# Fitting a helical minibinder to a methyltransferase domain

A tryptophan stands at one end of a largely hydrophobic helical surface on the target, a methyltransferase type 11 domain-containing protein from a marine sediment metagenome. A 65-residue minibinder lays two helices across this surface.

Target sequence: MSELYMLERPDFYDEQSNSLNPLRRWFHRTRHSNVRHLVEKYASKQSIVADIGCGNVVWNHDGQFKVVGIDINPEALQYNLERGRIVRGIVASVDSLTDLEDEAVDLVVCSEVIEHVPNFWSVIEEAYRILKPGGYFIATVPHDTTLSLWGPLFWLQCLYQGYIRQDEYYKQKCGHVNYFSPRTILMYLKASRFQLVEQFNMKRFTIFTVVQKETND

Starting binder: SEEEAERADARRKLRVSQQALRLLEEIYEEAENDADPDQEILNFAEMLMDLYKDTIREAEAILAQ

Modelled complex:
Amino acid sequence: MSELYMLERPDFYDEQSNSLNPLRRWFHRTRHSNVRHLVEKYASKQSIVADIGCGNVVWNHDGQFKVVGIDINPEALQYNLERGRIVRGIVASVDSLTDLEDEAVDLVVCSEVIEHVPNFWSVIEEAYRILKPGGYFIATVPHDTTLSLWGPLFWLQCLYQGYIRQDEYYKQKCGHVNYFSPRTILMYLKASRFQLVEQFNMKRFTIFTVVQKETND
Amino acid sequence: SEEEAERADARRKLRVSQQALRLLEEIYEEAENDADPDQEILNFAEMLMDLYKDTIREAEAILAQ
């Protein structure tokens, strides 16, 4: 646990957005700007937003939205609290949000997280659980141009053997199939009962997907 | 209790397997409608569907008690 904190300084993501390399600066700033635009489109300033694996919450640098930040790194959460970027910090693994009740938030942001989480479907399920009916989930993942259906099939085999059969070997293998295309990320979200609202790419770098939890009427 | 734990495990397996089956159904439909269907993908998907359907049936039986 502490070794992960040593790899990510509290201001790590702010430093990326201020890179002296113009292409890297454009990449990070544009990604955060796109997240902000989507939040503005689907939430109000009265909304409660959960940011799962939040890092520096660069998209809310001005503190205009009420954000509950979730991150394993307590120093990143403190950094965000001090700058008014979040109103509450939760130190937790992104796949287990026990400190958040069912249907507690209006919108969830999960930006550049699930490609690093072995059981990423647990993150999607927690997002679904904590969203109010009719709430929105904004997910961003790196773009993989592979369109093979073998990726999802191998993941589903690993899921069966690892989580249904409880085979430790396959639990490790589930963490090694974290590539996404526009099609495959949508398939995973729909399997968790979300409905597509919109999806677009930032050129060939990042996929942005907005999905909605059903209303209760 | 052991009964509560067994039911919680069954609910978990049911939820995961239902999600997996929905995804498998999408994969199967996509592969089946391909201009040149890959029979290996279809066969593998069917095998996984059978496994997850069996898990659903077992979990439902536990939860019906």
């Amino acid at each position: 646990m502490s070794e992960l904190y040593m790899l990510e300084r509290p201001d790590f993501y702010d430093e990326q957005s201020n890179s002296l390399n113009p292409l890297r600066r454009w990449f990070h700033r544009t990604r955060h700007s796109n997240v902000r635009h989507l939040v503005e489109k689907y939430a109000s300033k009265q909304s409660i937003v959960a940011d799962i694996g939040c890092g520096n919450v660069v998209w809310n640098h001005d503190g205009q939205f009420k954000v509950v930040g979730i991150d394993i790194n307590p120093e990143a959460l403190q950094y965000n609290l001090e700058r008014g970027r979040i109103v509450r910090g939760i130190v937790a693994s992104v796949d287990s949000l026990t400190d958040l009740e069912d249907e507690a938030v209006d919108l969830v942001v999960c930006s550049e997280v699930i490609e690093h989480v072995p059981n990423f479907w647990s993150v999607i399920e927690e997002a679904y659980r904590i969203l109010k009916p009719g709430g929105y989930f904004i997910a961003t993942v790196p773009h993989d141009t592979t369109l093979s259906l073998w990726g999802p099939l191998f993941w589903l085999q690993c899921l069966y053997q690892g989580y249904i059969r409880q085979d430790e070997y396959y639990k490790q293998k589930c963490g090694h199939v974290n590539y996404f295309s526009p099609r495959t990320i949508l398939m995973y979200l729909k399997a968790s009962r979300f409905q597509l609202v919109e999806q677009f790419n930032m050129k060939r770098f990042t996929i942005f997907t907005v999905v909605q939890k059903e209303t209760n009427d | 209790s052991e009964e509560e734990a067994e039911r919680a495990d069954a609910r978990r397996k049911l939820r995961v397997s239902q999600q997996a089956l929905r995804l498998l159904e999408e994969i199967y439909e996509e592969a089946e409608n391909d201009a040149d269907p890959d029979q290996e993908i279809l066969n593998f998907a069917e095998m996984l569907m059978d496994l997850y359907k069996d898990t659903i049936r077992e979990a439902e039986a536990i939860l019906a008690q």

That tryptophan is W150. Here, residues numbered above 100 are the target's and all others are the binder's. Each step modifies the running best and is compared with it. All structures and binding outcomes are computed predictions, with no measurement behind them.

## The helix 1 rim and the W150 end

What do Q19->M and E30->D do to the starting binder? Predicted affinity increases, and both are kept. M19 gives up glutamine's hydrogen bond to target E125, stays against W121 and reaches W155 and A191, surroundings that plausibly suit a nonpolar chain. D30 retains the salt bridge to R183 while exchanging contact with L149 for M187. Either substitution could be responsible.

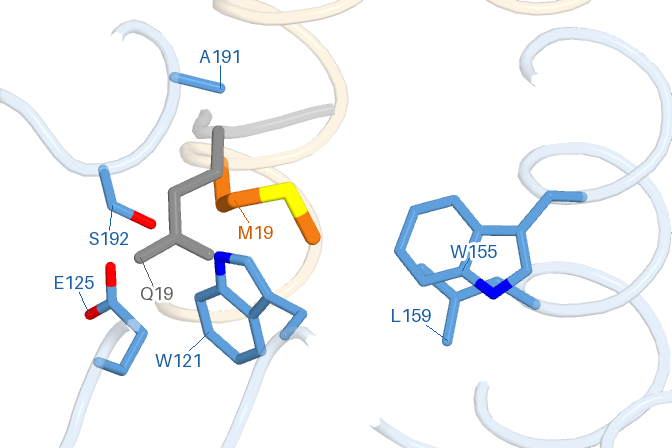
Q19->M, with the old side chain gray, the new one orange, and target residues including W121, E125, W155 and A191 blue. These views use one predicted model apiece and draw its polar contacts as dashes; the text follows the consensus of the predictions, so the two can differ.

How do I41->L and Y52->F fare on helix 2? The pair is predicted to improve binding and carries forward. L41 meets target L149, W150 and L153, as isoleucine does. F52 still rests on Y160 but lacks the hydroxyl that bonds to the backbone of L156 and Y160, suggesting that this bonding is dispensable. Nearby, binder D38 gains a hydrogen bond to W150.

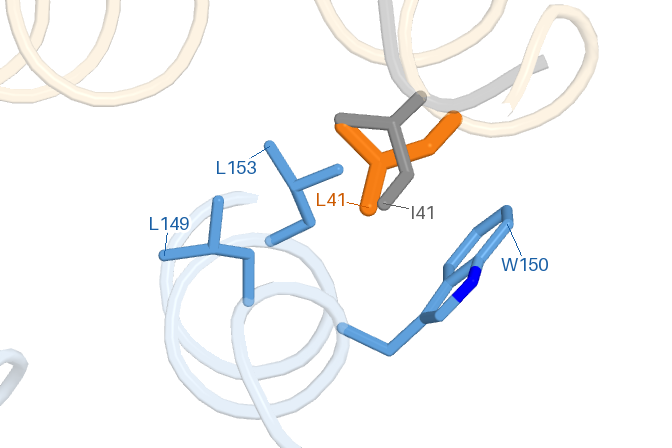
I41->L beside target L149, W150 and L153.

What follows from R15->L and D38->W? Predicted affinity decreases, so neither stays. In the running best, R15 grazes target W121 and the loop residue D38 hydrogen-bonds to W150. Both substitutions replace charge with hydrophobic bulk, but the variant cannot be placed reliably, so its contacts offer no explanation.

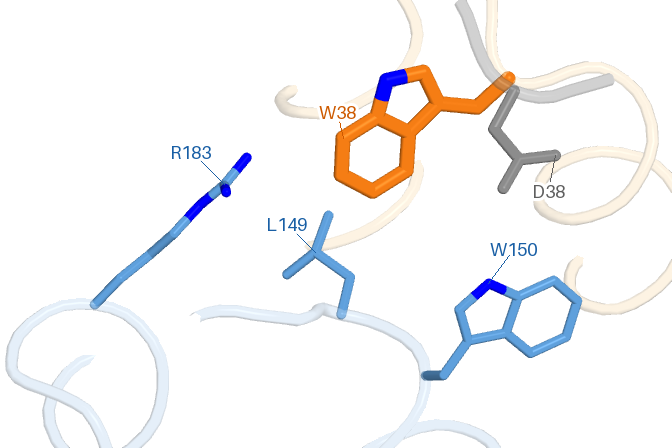
D38->W with target L149, W150 and R183.

## Along the face of helix 1

What is the effect of I27->Q with A31->S? The step is predicted to be strongly deleterious and is dropped. I27 lies against target L149, P152 and L153, while A31 only brushes L149. A polar amide may be costly in this nonpolar patch, though the variant's position is uncertain and serine could contribute.

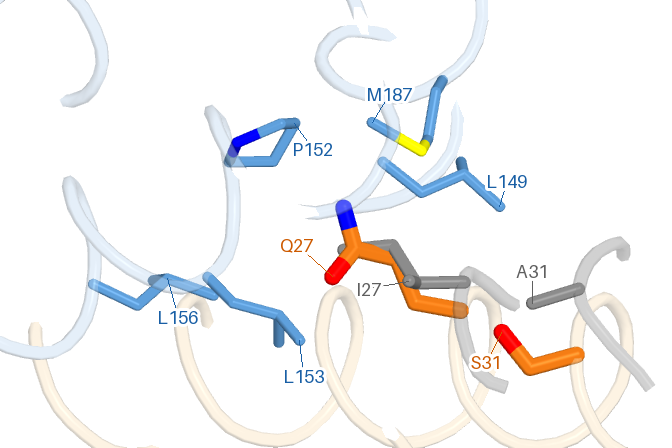
I27->Q and A31->S near target L149, P152 and L153.

What about R12->N, R22->N, E26->L and F44->L together? They are predicted to be neutral, and the running best stands. N12 loses the hydrogen bond to the backbone of target Y163, whereas N22 preserves the one to A191. L26 settles more fully against M187 and K190, but L44 no longer reaches F154 or Q157. Gains and losses may cancel.

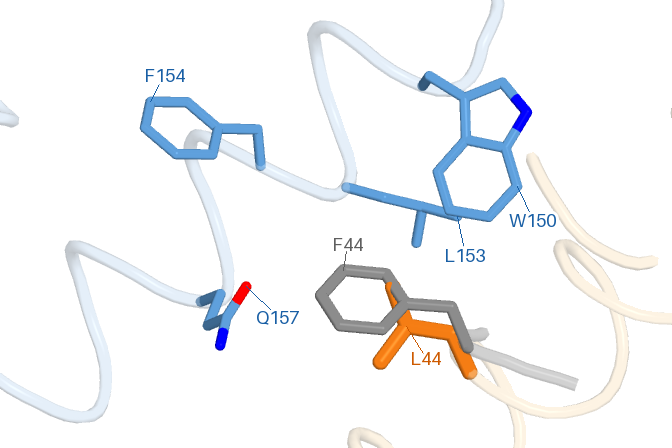
F44->L with target W150, L153, F154 and Q157.

How does the design respond to R15->K, E26->S and D38->N? The modelled interface improves greatly, and all three are adopted. Where arginine merely skims target W121, K15 forms a salt bridge with E125. S26 has only a light touch on M187, and N38 loses the hydrogen bond to W150. The new charge pair is an appealing explanation, but removing two acidic side chains may also matter.

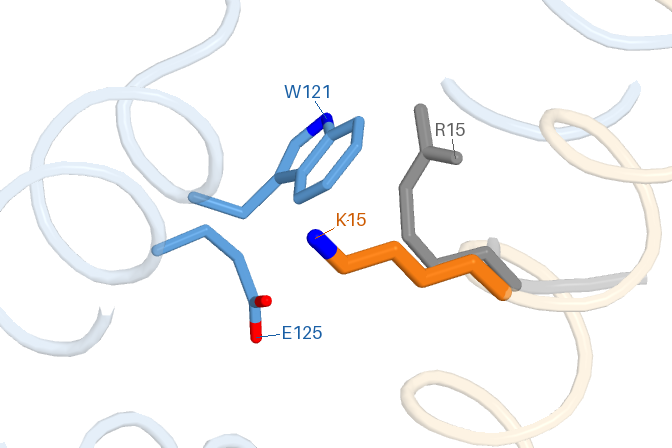
R15->K beside target W121 and E125.

Where do R12->M, L23->V, I27->V and D30->E lead? The combination is predicted to be beneficial and becomes the running best. V23 keeps target L156 and Y188 but releases W155 and M187. V27 keeps P152 and L153 and trades L149 for M187. The longer E30 reaches L149 while retaining the R183 salt bridge, and M12 gives up the backbone bond to Y163. Binder A20 and A45 now meet L156 and L153 respectively, so the smaller valines may let the helices sit closer.

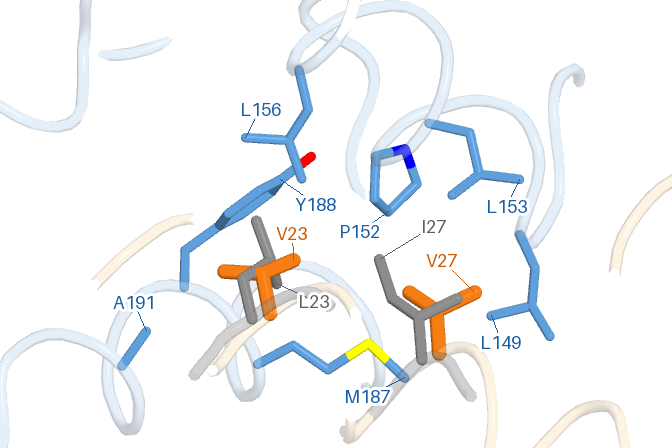
L23->V and I27->V among target P152, L153, L156, M187 and Y188.

## The flanks near I164 and M187

What happens with K13->W, R22->V and L51->W? Predicted affinity decreases sharply, and the set is discarded. Beforehand, K13 leans on target I164, R22 bonds to the backbone of A191, and L51 touches Y160. Valine's side chain cannot hydrogen-bond and the tryptophans may be too bulky, but no dependable model of the complex confirms either cause.

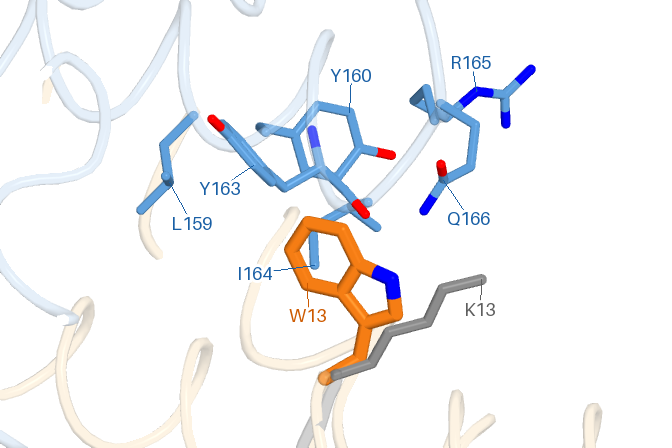
K13->W laid onto the earlier design's pose, near target Y160, Y163 and I164.

And K15->M with S26->F? This pair is predicted to impair binding severely and is not kept. M15 loses both the salt bridge to target E125 and the contact with W121. F26 extends from M187 to K190, while binder A20 and E30 lose touch with L156 and M187 respectively. This fits a useful role for lysine, although the new ring could also disturb the fit.

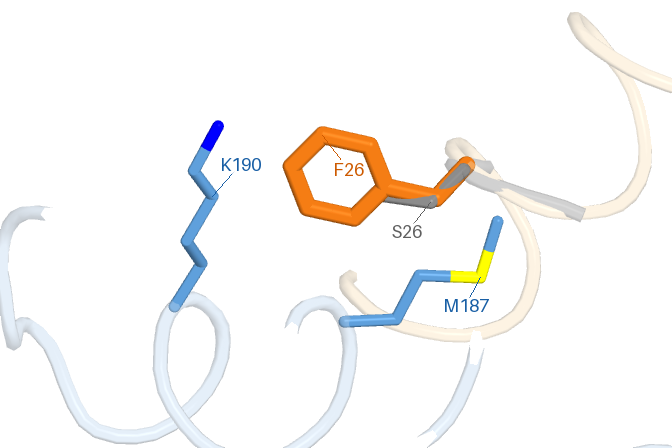
S26->F beside target M187 and K190.

## The surface around L153 and L156

What comes of A20->V, A31->L and L48->K? The modelled interface deteriorates markedly, leaving the running best unchanged. A20 sits against target L156, A31 at the edge of L149, and L48 on L153 and Q157. Enlarging the alanines may cause crowding, and lysine brings charge beside a leucine. With no reliable placement, both ideas remain inferences.

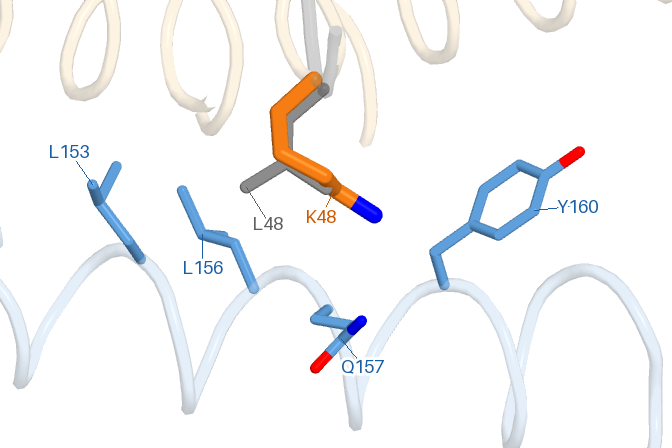
L48->K overlaid on the earlier pose, with target L153, L156, Q157 and Y160.

How do L24->M and A45->L compare with the running best? They are predicted to be very harmful and are set aside. L24 contacts target L156, and A45 contacts L153. The new contacts are uncertain, but since both replacements are nonpolar, size or shape is a likelier cause than polarity.

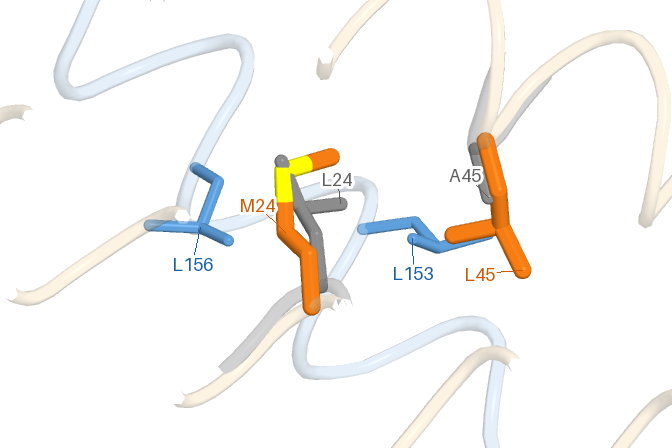
L24->M and A45->L superimposed on the earlier pose, beside target L153 and L156.

What do S26->E, L41->Q and L48->W bring? Predicted affinity decreases steeply, and none is retained. In the running best, S26 touches target M187, L41 nestles among L149, W150 and L153, and L48 covers L153 and Q157. Glutamine may suit that hydrophobic cluster poorly and tryptophan may not fit, though the variant has no trustworthy bound arrangement.

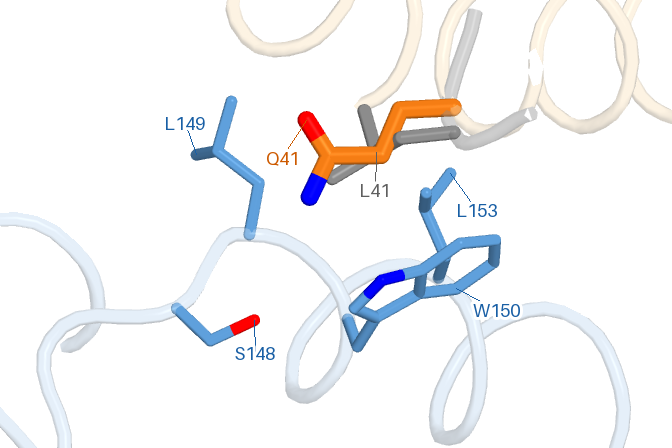
L41->Q with target S148, L149, W150 and L153.

## The edges at R183 and Y163

What results from A20->I, R22->Q, E30->R and A31->P? The step is predicted to be highly deleterious and is rejected. It alters contacts with target L156, A191, R183 and L149, and the new geometry is unclear. Arginine would replace the R183 salt bridge with like charges, proline can disrupt a helix, and isoleucine may crowd L156.

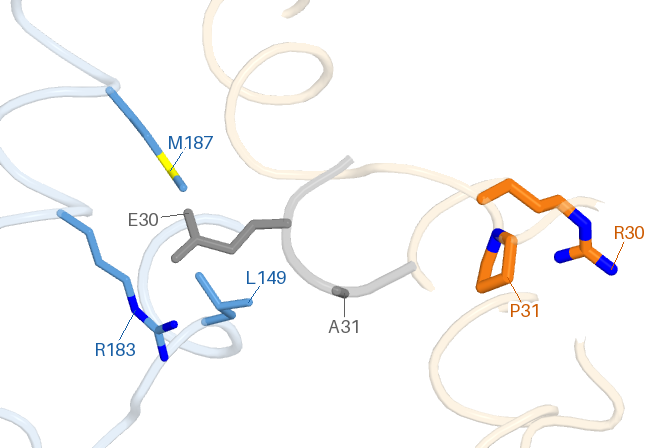
E30->R and A31->P mapped onto the earlier pose, near target L149, R183 and M187.

How about M12->S, K13->Q and R22->Q? These are predicted to impair binding greatly, so the running best holds. M12 only skirts target Y163 and Q166, K13 rests on I164, and R22 bonds to the backbone of A191. Such modest contacts do not readily explain the size of the loss, and the variant's placement is unresolved.

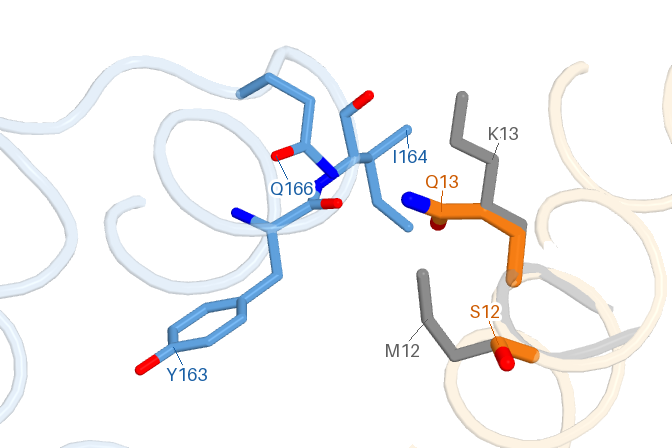
K13->Q and M12->S laid onto the earlier pose, with target Y163, I164 and Q166.

## Helix 2, from W150 to Y160

What changes with S17->R, F44->L, A45->Y and L51->I? The modelled interface deteriorates badly, and the step is abandoned. The original residues adjoin target I164, W150, L153 and Y160 respectively; their replacements cannot be located with confidence. Because F44->L also appears in the neutral step, suspicion falls more on the others, particularly a large tyrosine in alanine's space.

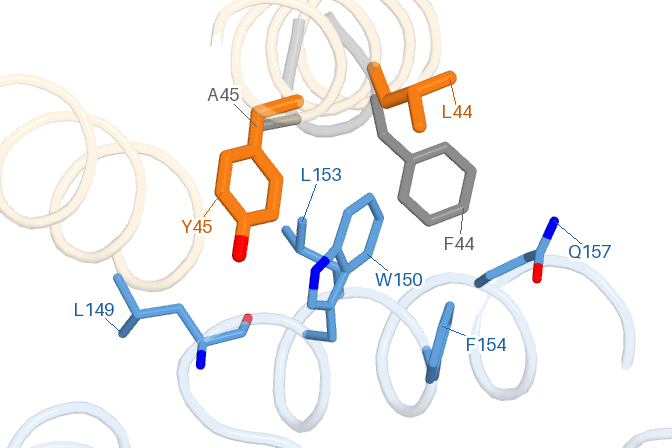
F44->L and A45->Y overlaid on the earlier pose, near target W150, L153, F154 and Q157.

What does pairing R22->A with F52->M do? Predicted affinity decreases substantially, and both are dropped. A22 loses the hydrogen bond to the backbone of target A191. M52 keeps Y160 but, unlike the phenylalanine ring, misses L156. Either loss could account for the result.

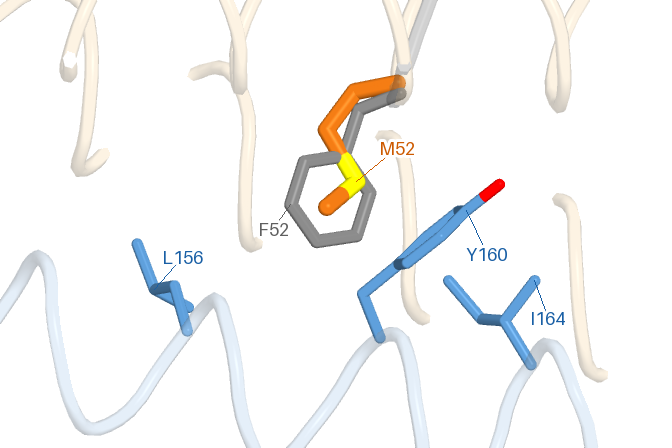
F52->M with target L156, Y160 and I164.

How do K15->V, F44->I and L48->Q turn out? They are predicted to be strongly harmful and are not adopted. V15 loses target W121 and E125, and I44 loses F154 and Q157. Q48 gains a hydrogen bond to the backbone of L153 but leaves Q157, while binder A20 and A45 lose their packing. The new bond apparently cannot offset these losses.

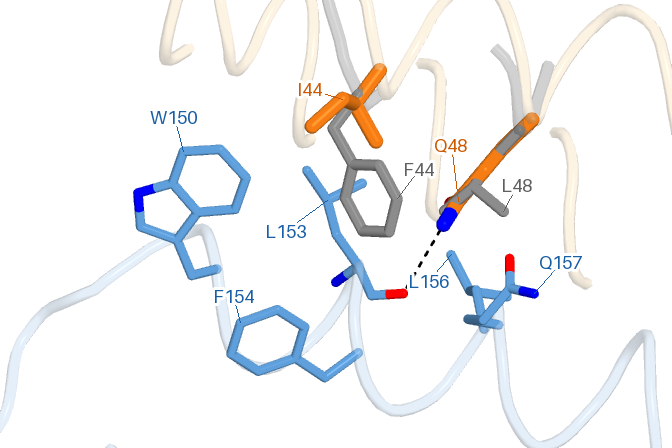
F44->I and L48->Q among target W150, L153, F154 and Q157.

## The whole interface

The overall best design carries R12->M, R15->K, Q19->M, L23->V, E26->S, I27->V, D38->N, I41->L and Y52->F, with position 30 back at glutamate. Its predicted affinity is far above that of the start, and its interface is modelled with confidence.

Final binder: SEEEAERADARMKLKVSQMALRVLESVYEEAENDADPNQELLNFAEMLMDLFKDTIREAEAILAQ

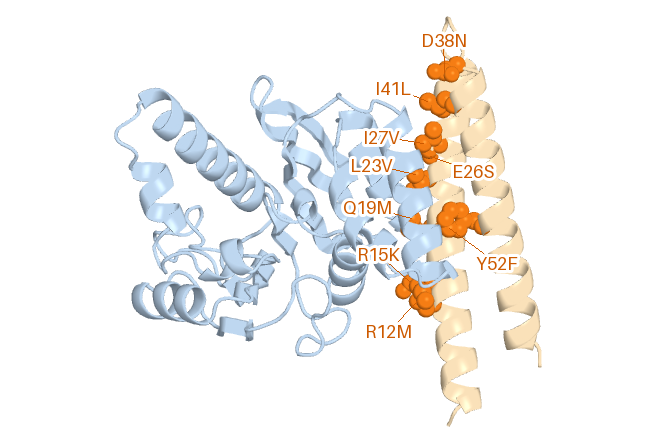
The final complex, with the target pale blue, the binder pale orange and side chains that differ from the start as orange spheres.

The predictions favor a closely fitted nonpolar core. On helix 1, this means M19 against target W121 and W155, with compact V23 and V27 over P152, L153, L156 and Y188. On helix 2, it means L41 and aromatic F44 by W150, L48 on L153, and F52 by L156 and Y160. Around the rim, they favor lysine at 15 facing E125, an acid at 30 facing R183, and a hydrogen-bond donor such as arginine at 22 for the A191 backbone.

Because substitutions come in groups, each preference is an inference. Taken together, the predictions argue against enlarging A20 or A45, putting polar side chains at 27, 41 or 48, and removing or reversing the rim's paired charges.